# Side-chain replacements in a nanobody against a polymerase nucleotidyl transferase domain-containing protein

Target sequence: MNRENLVRTIKEILQSSGIKKAYLFGSFARNEKKYHDIDIAIKPPKDFSLLDLAHLENVLEDKTNKKIDIGTIDSIHPLVKKYVKKDLIALL

Starting nanobody, numbered sequentially like the target: QVQLVESGGGLVQPRGSLRLSCAASGFFSSIFAVSWYRQAPGKEREMVSTIYFRSGRTNYSDSVKGRFTISRDNAKNTVYLHMNSLKPEDTAVYYCNADTIRGSPWGQGTQVTVSS

All structures and changes in binding described here are computed predictions, not measurements.

## Arg54→Lys/Gly103→Asp

With Arg54→Lys/Gly103→Asp, the binder is predicted to outperform the starting design. In CDR2, Arg54 rested against target Gln15, whereas lysine only grazes target Glu12. In CDR3, position 103 keeps its backbone hydrogen bond to target His55. The gain may come from the binder's unchanged Arg57, which now forms a salt bridge with Glu12. This variant becomes the baseline.

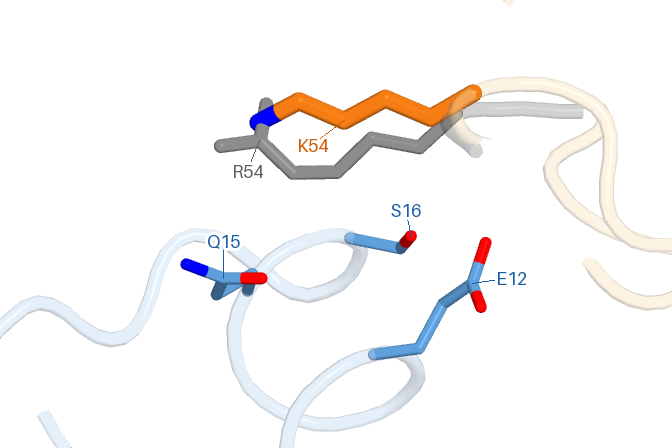
Arg54→Lys near target Glu12, Gln15 and Ser16, with the old side chain gray, the new one orange and target residues blue. Throughout, dashed lines are the polar contacts of just the one model drawn; the text counts only contacts that most of the models share.

## Thr50→Gly/Asp103→Glu

In this binder, Thr50→Gly/Asp103→Glu sharply reduces predicted binding. Thr50 in CDR2 lay against target Lys63, and glycine has no side chain to maintain that contact. Glu103 retains the backbone bond to target His55, making the loss of threonine the likelier cause.

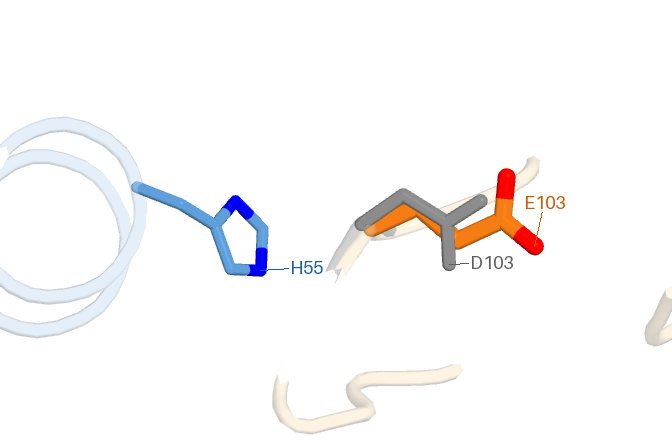
Asp103→Glu beside target His55.

## Phe32→Thr/Ile101→His

Phe32→Thr/Ile101→His versus the baseline gives the baseline a large predicted advantage. Phe32 in CDR1 covered target Ile13, Ser16 and Val59, while Ile101 in CDR3 met target Ser17. The variant cannot be placed reliably on the target. Both replacements give up nonpolar surface, so either could be responsible.

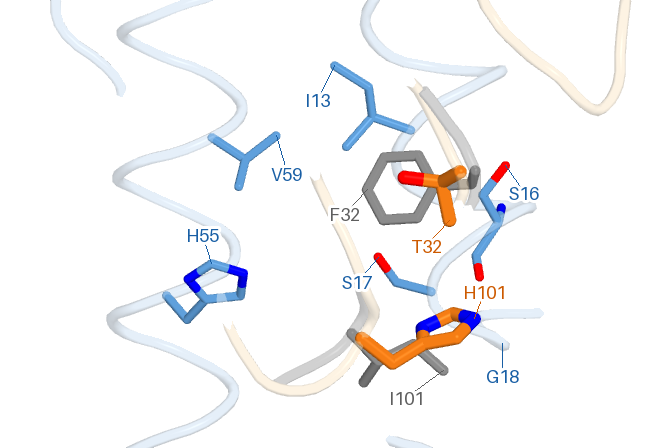
Phe32→Thr/Ile101→His overlaid on the earlier pose, near target Ile13, Ser16, Ser17 and Val59.

## Ser55→Met/Asp99→Tyr

Variant Ser55→Met/Asp99→Tyr has far lower predicted affinity than the baseline. Ser55 in CDR2 hydrogen-bonded to target Glu12, and Asp99 in CDR3 formed a salt bridge with target Lys63. No dependable complex emerges, plausibly because methionine lacks serine's hydroxyl and tyrosine lacks aspartate's charge.

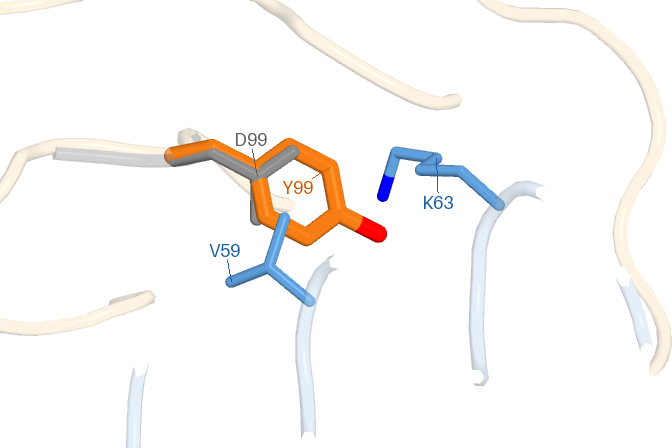
Asp99→Tyr overlaid on the earlier pose, near target Val59 and Lys63.

## Ser35→Thr/Thr100→His

Ser35→Thr/Thr100→His, compared with the baseline, is predicted to reduce affinity greatly. Ser35 in CDR1 hydrogen-bonded to target Lys63, which threonine merely brushes. His100 in CDR3 preserves the backbone bond to target His55. Threonine's extra methyl may misalign its hydroxyl, though histidine could carry a separate cost.

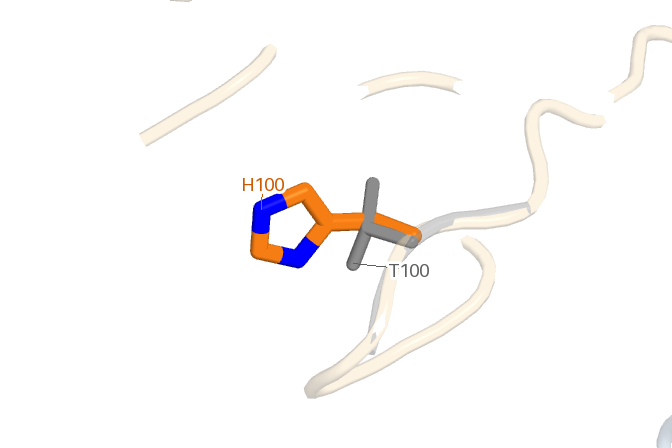
Thr100→His, with no target residue near enough to be drawn.

## Thr50→Trp/Arg57→Ile

With Thr50→Trp/Arg57→Ile, predicted binding deteriorates severely. Binder Thr50 contacted target Lys63, while binder Arg57 hydrogen-bonded to target Thr9 and paired with Glu12. The variant's placement is uncertain. Isoleucine cannot make those polar interactions, and tryptophan may crowd Lys63.

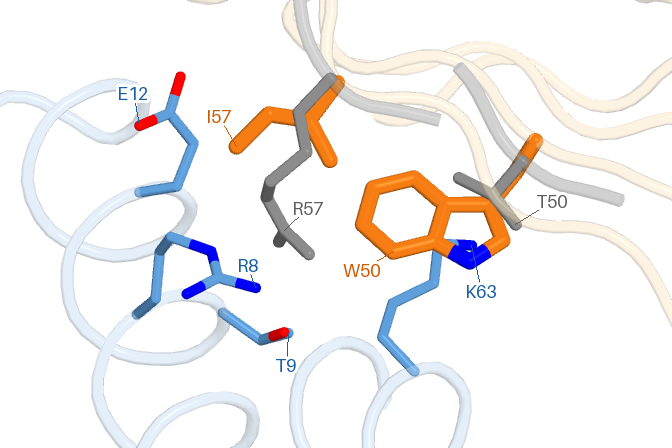
Thr50→Trp/Arg57→Ile near target Arg8, Thr9, Glu12 and Lys63.

## Asp99→Ile/Asp103→Val

On assessing Asp99→Ile/Asp103→Val, the prediction is that the binder badly underperforms the baseline. No trustworthy pose remains. Binder Asp103 held target His55 through its backbone, which valine also possesses. Binder Asp99 needed its charge to pair with target Lys63, so its replacement is the stronger suspect.

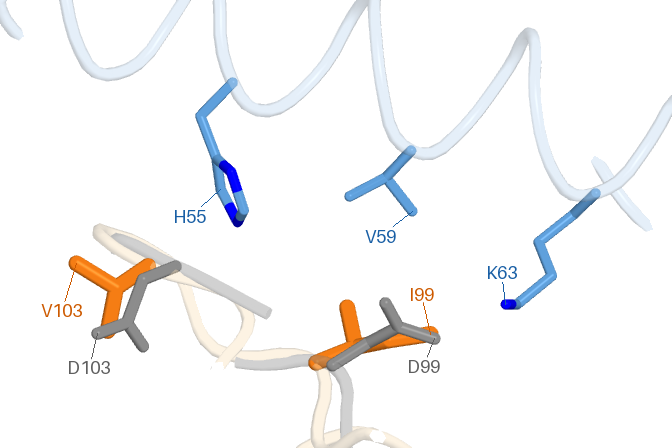
Asp99→Ile/Asp103→Val near target His55, Val59 and Lys63.

## Ser29→Phe/Asp103→Gly

In this binder, Ser29→Phe/Asp103→Gly greatly reduces predicted binding and leaves the pose unresolved. Ser29 in CDR1 had no lasting target contact, and Gly103 already bonded to target His55 in the starting design. The contacts therefore do not explain the loss.

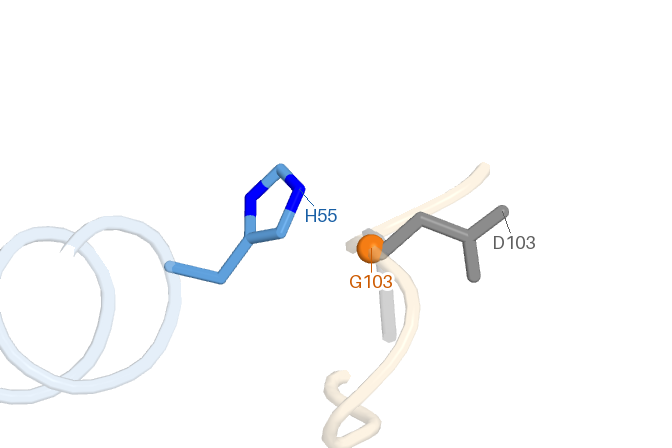
Asp103→Gly beside target His55.

## Ser35→Gly/Asp103→Ser

Between Ser35→Gly/Asp103→Ser and the baseline, predicted binding heavily favors the baseline. Ser103 keeps the backbone bond to target His55, but Gly35 loses the hydrogen bond to target Lys63. The binder's framework Tyr37 picks up a bond to that lysine, apparently without making up the difference. The baseline still carries only Arg54→Lys/Gly103→Asp.

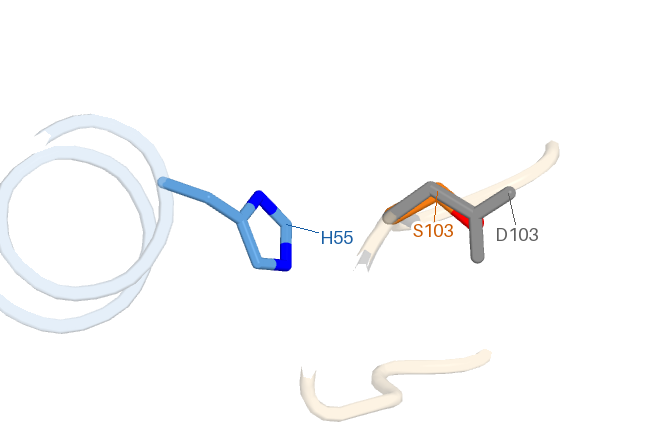
Asp103→Ser beside target His55.

## Arg57→Phe/Arg102→His

Variant Arg57→Phe/Arg102→His has higher predicted affinity than the baseline. Binder position 57 trades its polar bonds with target Thr9 and Glu12 for ring packing against target Arg8 and Glu12. In CDR3, His102 hydrogen-bonds to target Asp52 where arginine made a salt bridge.

Elsewhere, binder Tyr37 gains a hydrogen bond to target Lys63, while binder Phe32 loses target Ile13 and Val59, and binder Ser55 loses its backbone bond to Glu12. An aromatic ring may suit the long side chains on this helix, but neither replacement can take sole credit. Both enter the baseline.

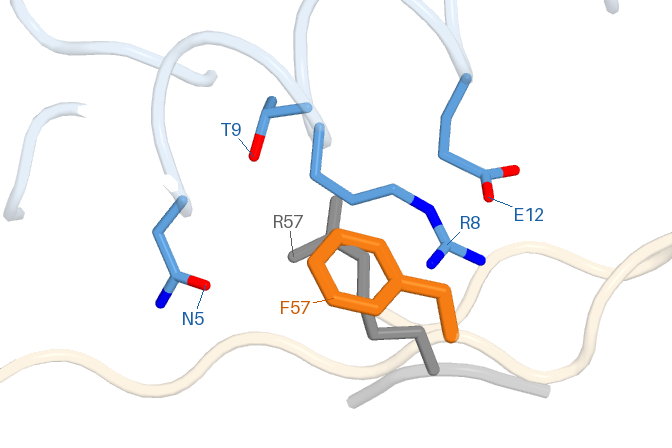
Arg57→Phe near target Asn5, Arg8, Thr9 and Glu12.

## Lys54→Arg/Asp103→Val

Lys54→Arg/Asp103→Val, compared with the baseline, is predicted to enhance affinity. Binder Lys54 had no persistent contact by this point. The restored arginine lies along target Glu12 and Gln15, forming a salt bridge with the first and a hydrogen bond with the second, probably helped by its broad guanidinium group.

Val103 keeps the backbone bond to target His55. Binder Phe32 recovers target Ile13, and binder Ser35 bonds to target Lys63 again. Valine's acceptance here adds to the suspicion that Asp99→Ile caused the earlier loss. Both replacements carry forward.

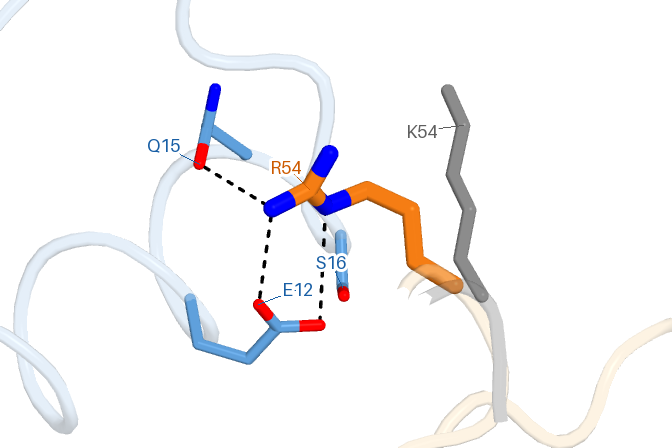
Lys54→Arg near target Glu12, Gln15 and Ser16.

## Arg54→Trp/Phe57→Met

With Arg54→Trp/Phe57→Met, predicted binding falls far below the baseline, and no reliable pose is found. Tryptophan cannot reproduce binder Arg54's salt bridge with target Glu12. Methionine also removes the flat ring of binder Phe57, which in this baseline rests on target Arg8 and Thr9. Either loss could matter.

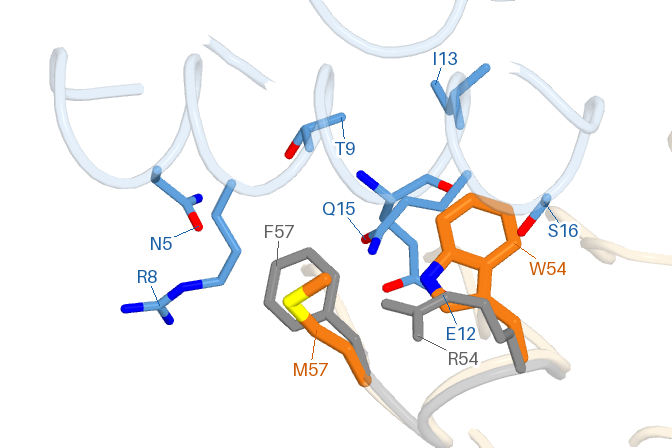
Arg54→Trp/Phe57→Met overlaid on the earlier pose, near target Arg8, Thr9, Glu12 and Gln15.

## Tyr52→Arg/Phe57→Ser

Assessed with Tyr52→Arg/Phe57→Ser, the binder is predicted to underperform the baseline by a wide margin. Tyr52 in CDR2 covered target Glu12 and Ile13, and binder Phe57 covered target Arg8 and Thr9. Without these rings the docking is uncertain, suggesting that a positive charge near Glu12 cannot replace the lost packing.

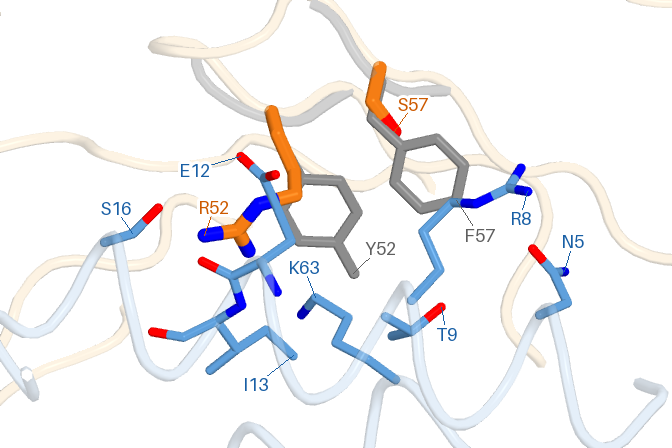
Tyr52→Arg/Phe57→Ser overlaid on the earlier pose, near target Arg8, Thr9, Glu12 and Ile13.

## Phe32→Arg/Asn59→Tyr

In this binder, Phe32→Arg/Asn59→Tyr steeply reduces predicted binding, leaving no credible arrangement. Binder Phe32 sat against target Ile13 and Ser16, and Asn59 in CDR2 hydrogen-bonded to target Asn5. Arginine may be a poor partner for nonpolar Ile13, and tyrosine may be too long to keep the Asn5 bond.

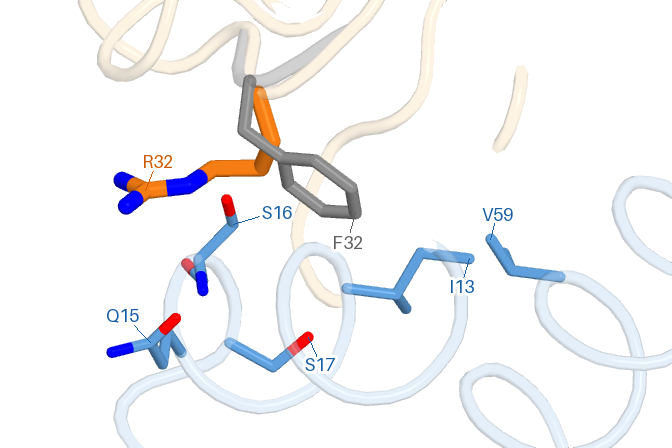
Phe32→Arg overlaid on the earlier pose, near target Ile13, Ser16 and Val59.

## Asp99→Asn/Ile101→Arg

Asp99→Asn/Ile101→Arg versus the baseline leaves the baseline far ahead in predicted binding. Binder Asp99 touched target Val59 and paired with Lys63, while binder Ile101 contacted target Ser17. The variant has no dependable pose. Asparagine keeps aspartate's shape without its charge, which fits a need for the salt bridge, although the bulky Arg101 could also be responsible.

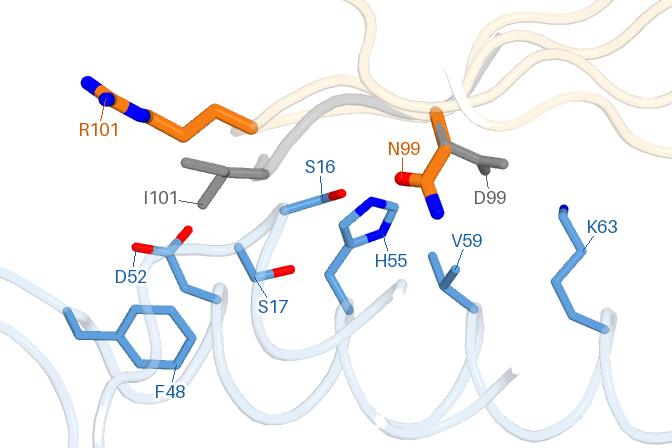
Asp99→Asn/Ile101→Arg overlaid on the earlier pose, near target Ser17, Val59 and Lys63.

## Arg54→His/Val103→Leu

Variant Arg54→His/Val103→Leu has lower predicted affinity than the baseline. Binder Leu103 maintains the backbone bond to target His55. Binder His54, shorter than arginine and mostly neutral, only skims target Glu12, Gln15 and Ser16. Losing arginine's salt bridge and hydrogen bond probably explains the decline.

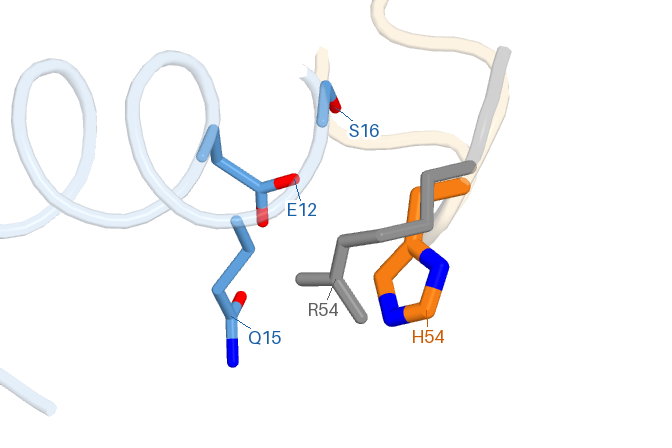
Arg54→His near target Glu12, Gln15 and Ser16.

## Tyr52→Lys/Arg54→Lys

Tyr52→Lys/Arg54→Lys, compared with the baseline, is predicted to reduce affinity drastically. The variant cannot be positioned with confidence. It gives up binder Tyr52's ring against target Glu12 and Ile13, along with the arginine that engaged Glu12 and Gln15. Earlier baselines docked with Lys54, so the missing tyrosine is the likelier reason for so large a loss.

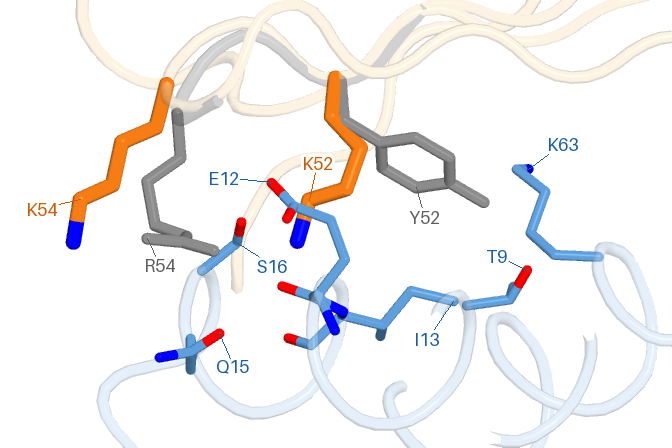
Tyr52→Lys/Arg54→Lys overlaid on the earlier pose, near target Glu12, Ile13 and Gln15.

## The resulting design and what the target favors

The best design is the baseline reached with Lys54→Arg/Asp103→Val. It differs from the start by Arg57→Phe/Arg102→His/Gly103→Val, has a confidently modelled interface, and is predicted to bind far better.

Final sequence: QVQLVESGGGLVQPRGSLRLSCAASGFFSSIFAVSWYRQAPGKEREMVSTIYFRSGFTNYSDSVKGRFTISRDNAKNTVYLHMNSLKPEDTAVYYCNADTIHVSPWGQGTQVTVSS

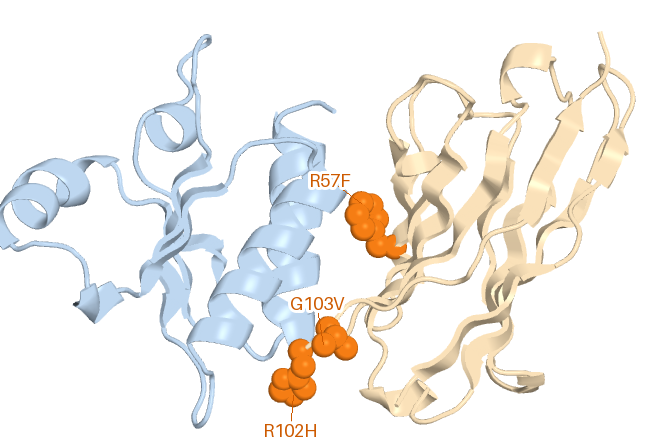
The final complex, with the target pale blue, the binder pale orange and side chains that differ from the start as orange spheres.

Along the target helix running from Asn5 to Ser17, the predictions favor aromatic packing flanked by polar bonds. The binder's Phe32, Tyr52 and Phe57 supply the rings, and its Ile101 contacts Ser17. Binder Arg54 engages Glu12 and Gln15, Ser55 bonds to Glu12, and Asn59 bonds to Asn5.

Around target Lys63, they favor a negative charge at binder position 99 and small hydroxyl-bearing residues, Ser35 and Thr50, with Tyr37 adding a hydrogen bond. Target His55 is held by the backbone at binder positions 100 and 103 and by binder Ser104, while binder His102 bonds to target Asp52. The backbone bond at 103 survives many different side chains.

The predictions argue against putting charged or small residues in place of the rings, neutralizing Asp99, or changing the size of Ser35 or Thr50. Because every trial pairs replacements, these preferences for individual positions remain inferences.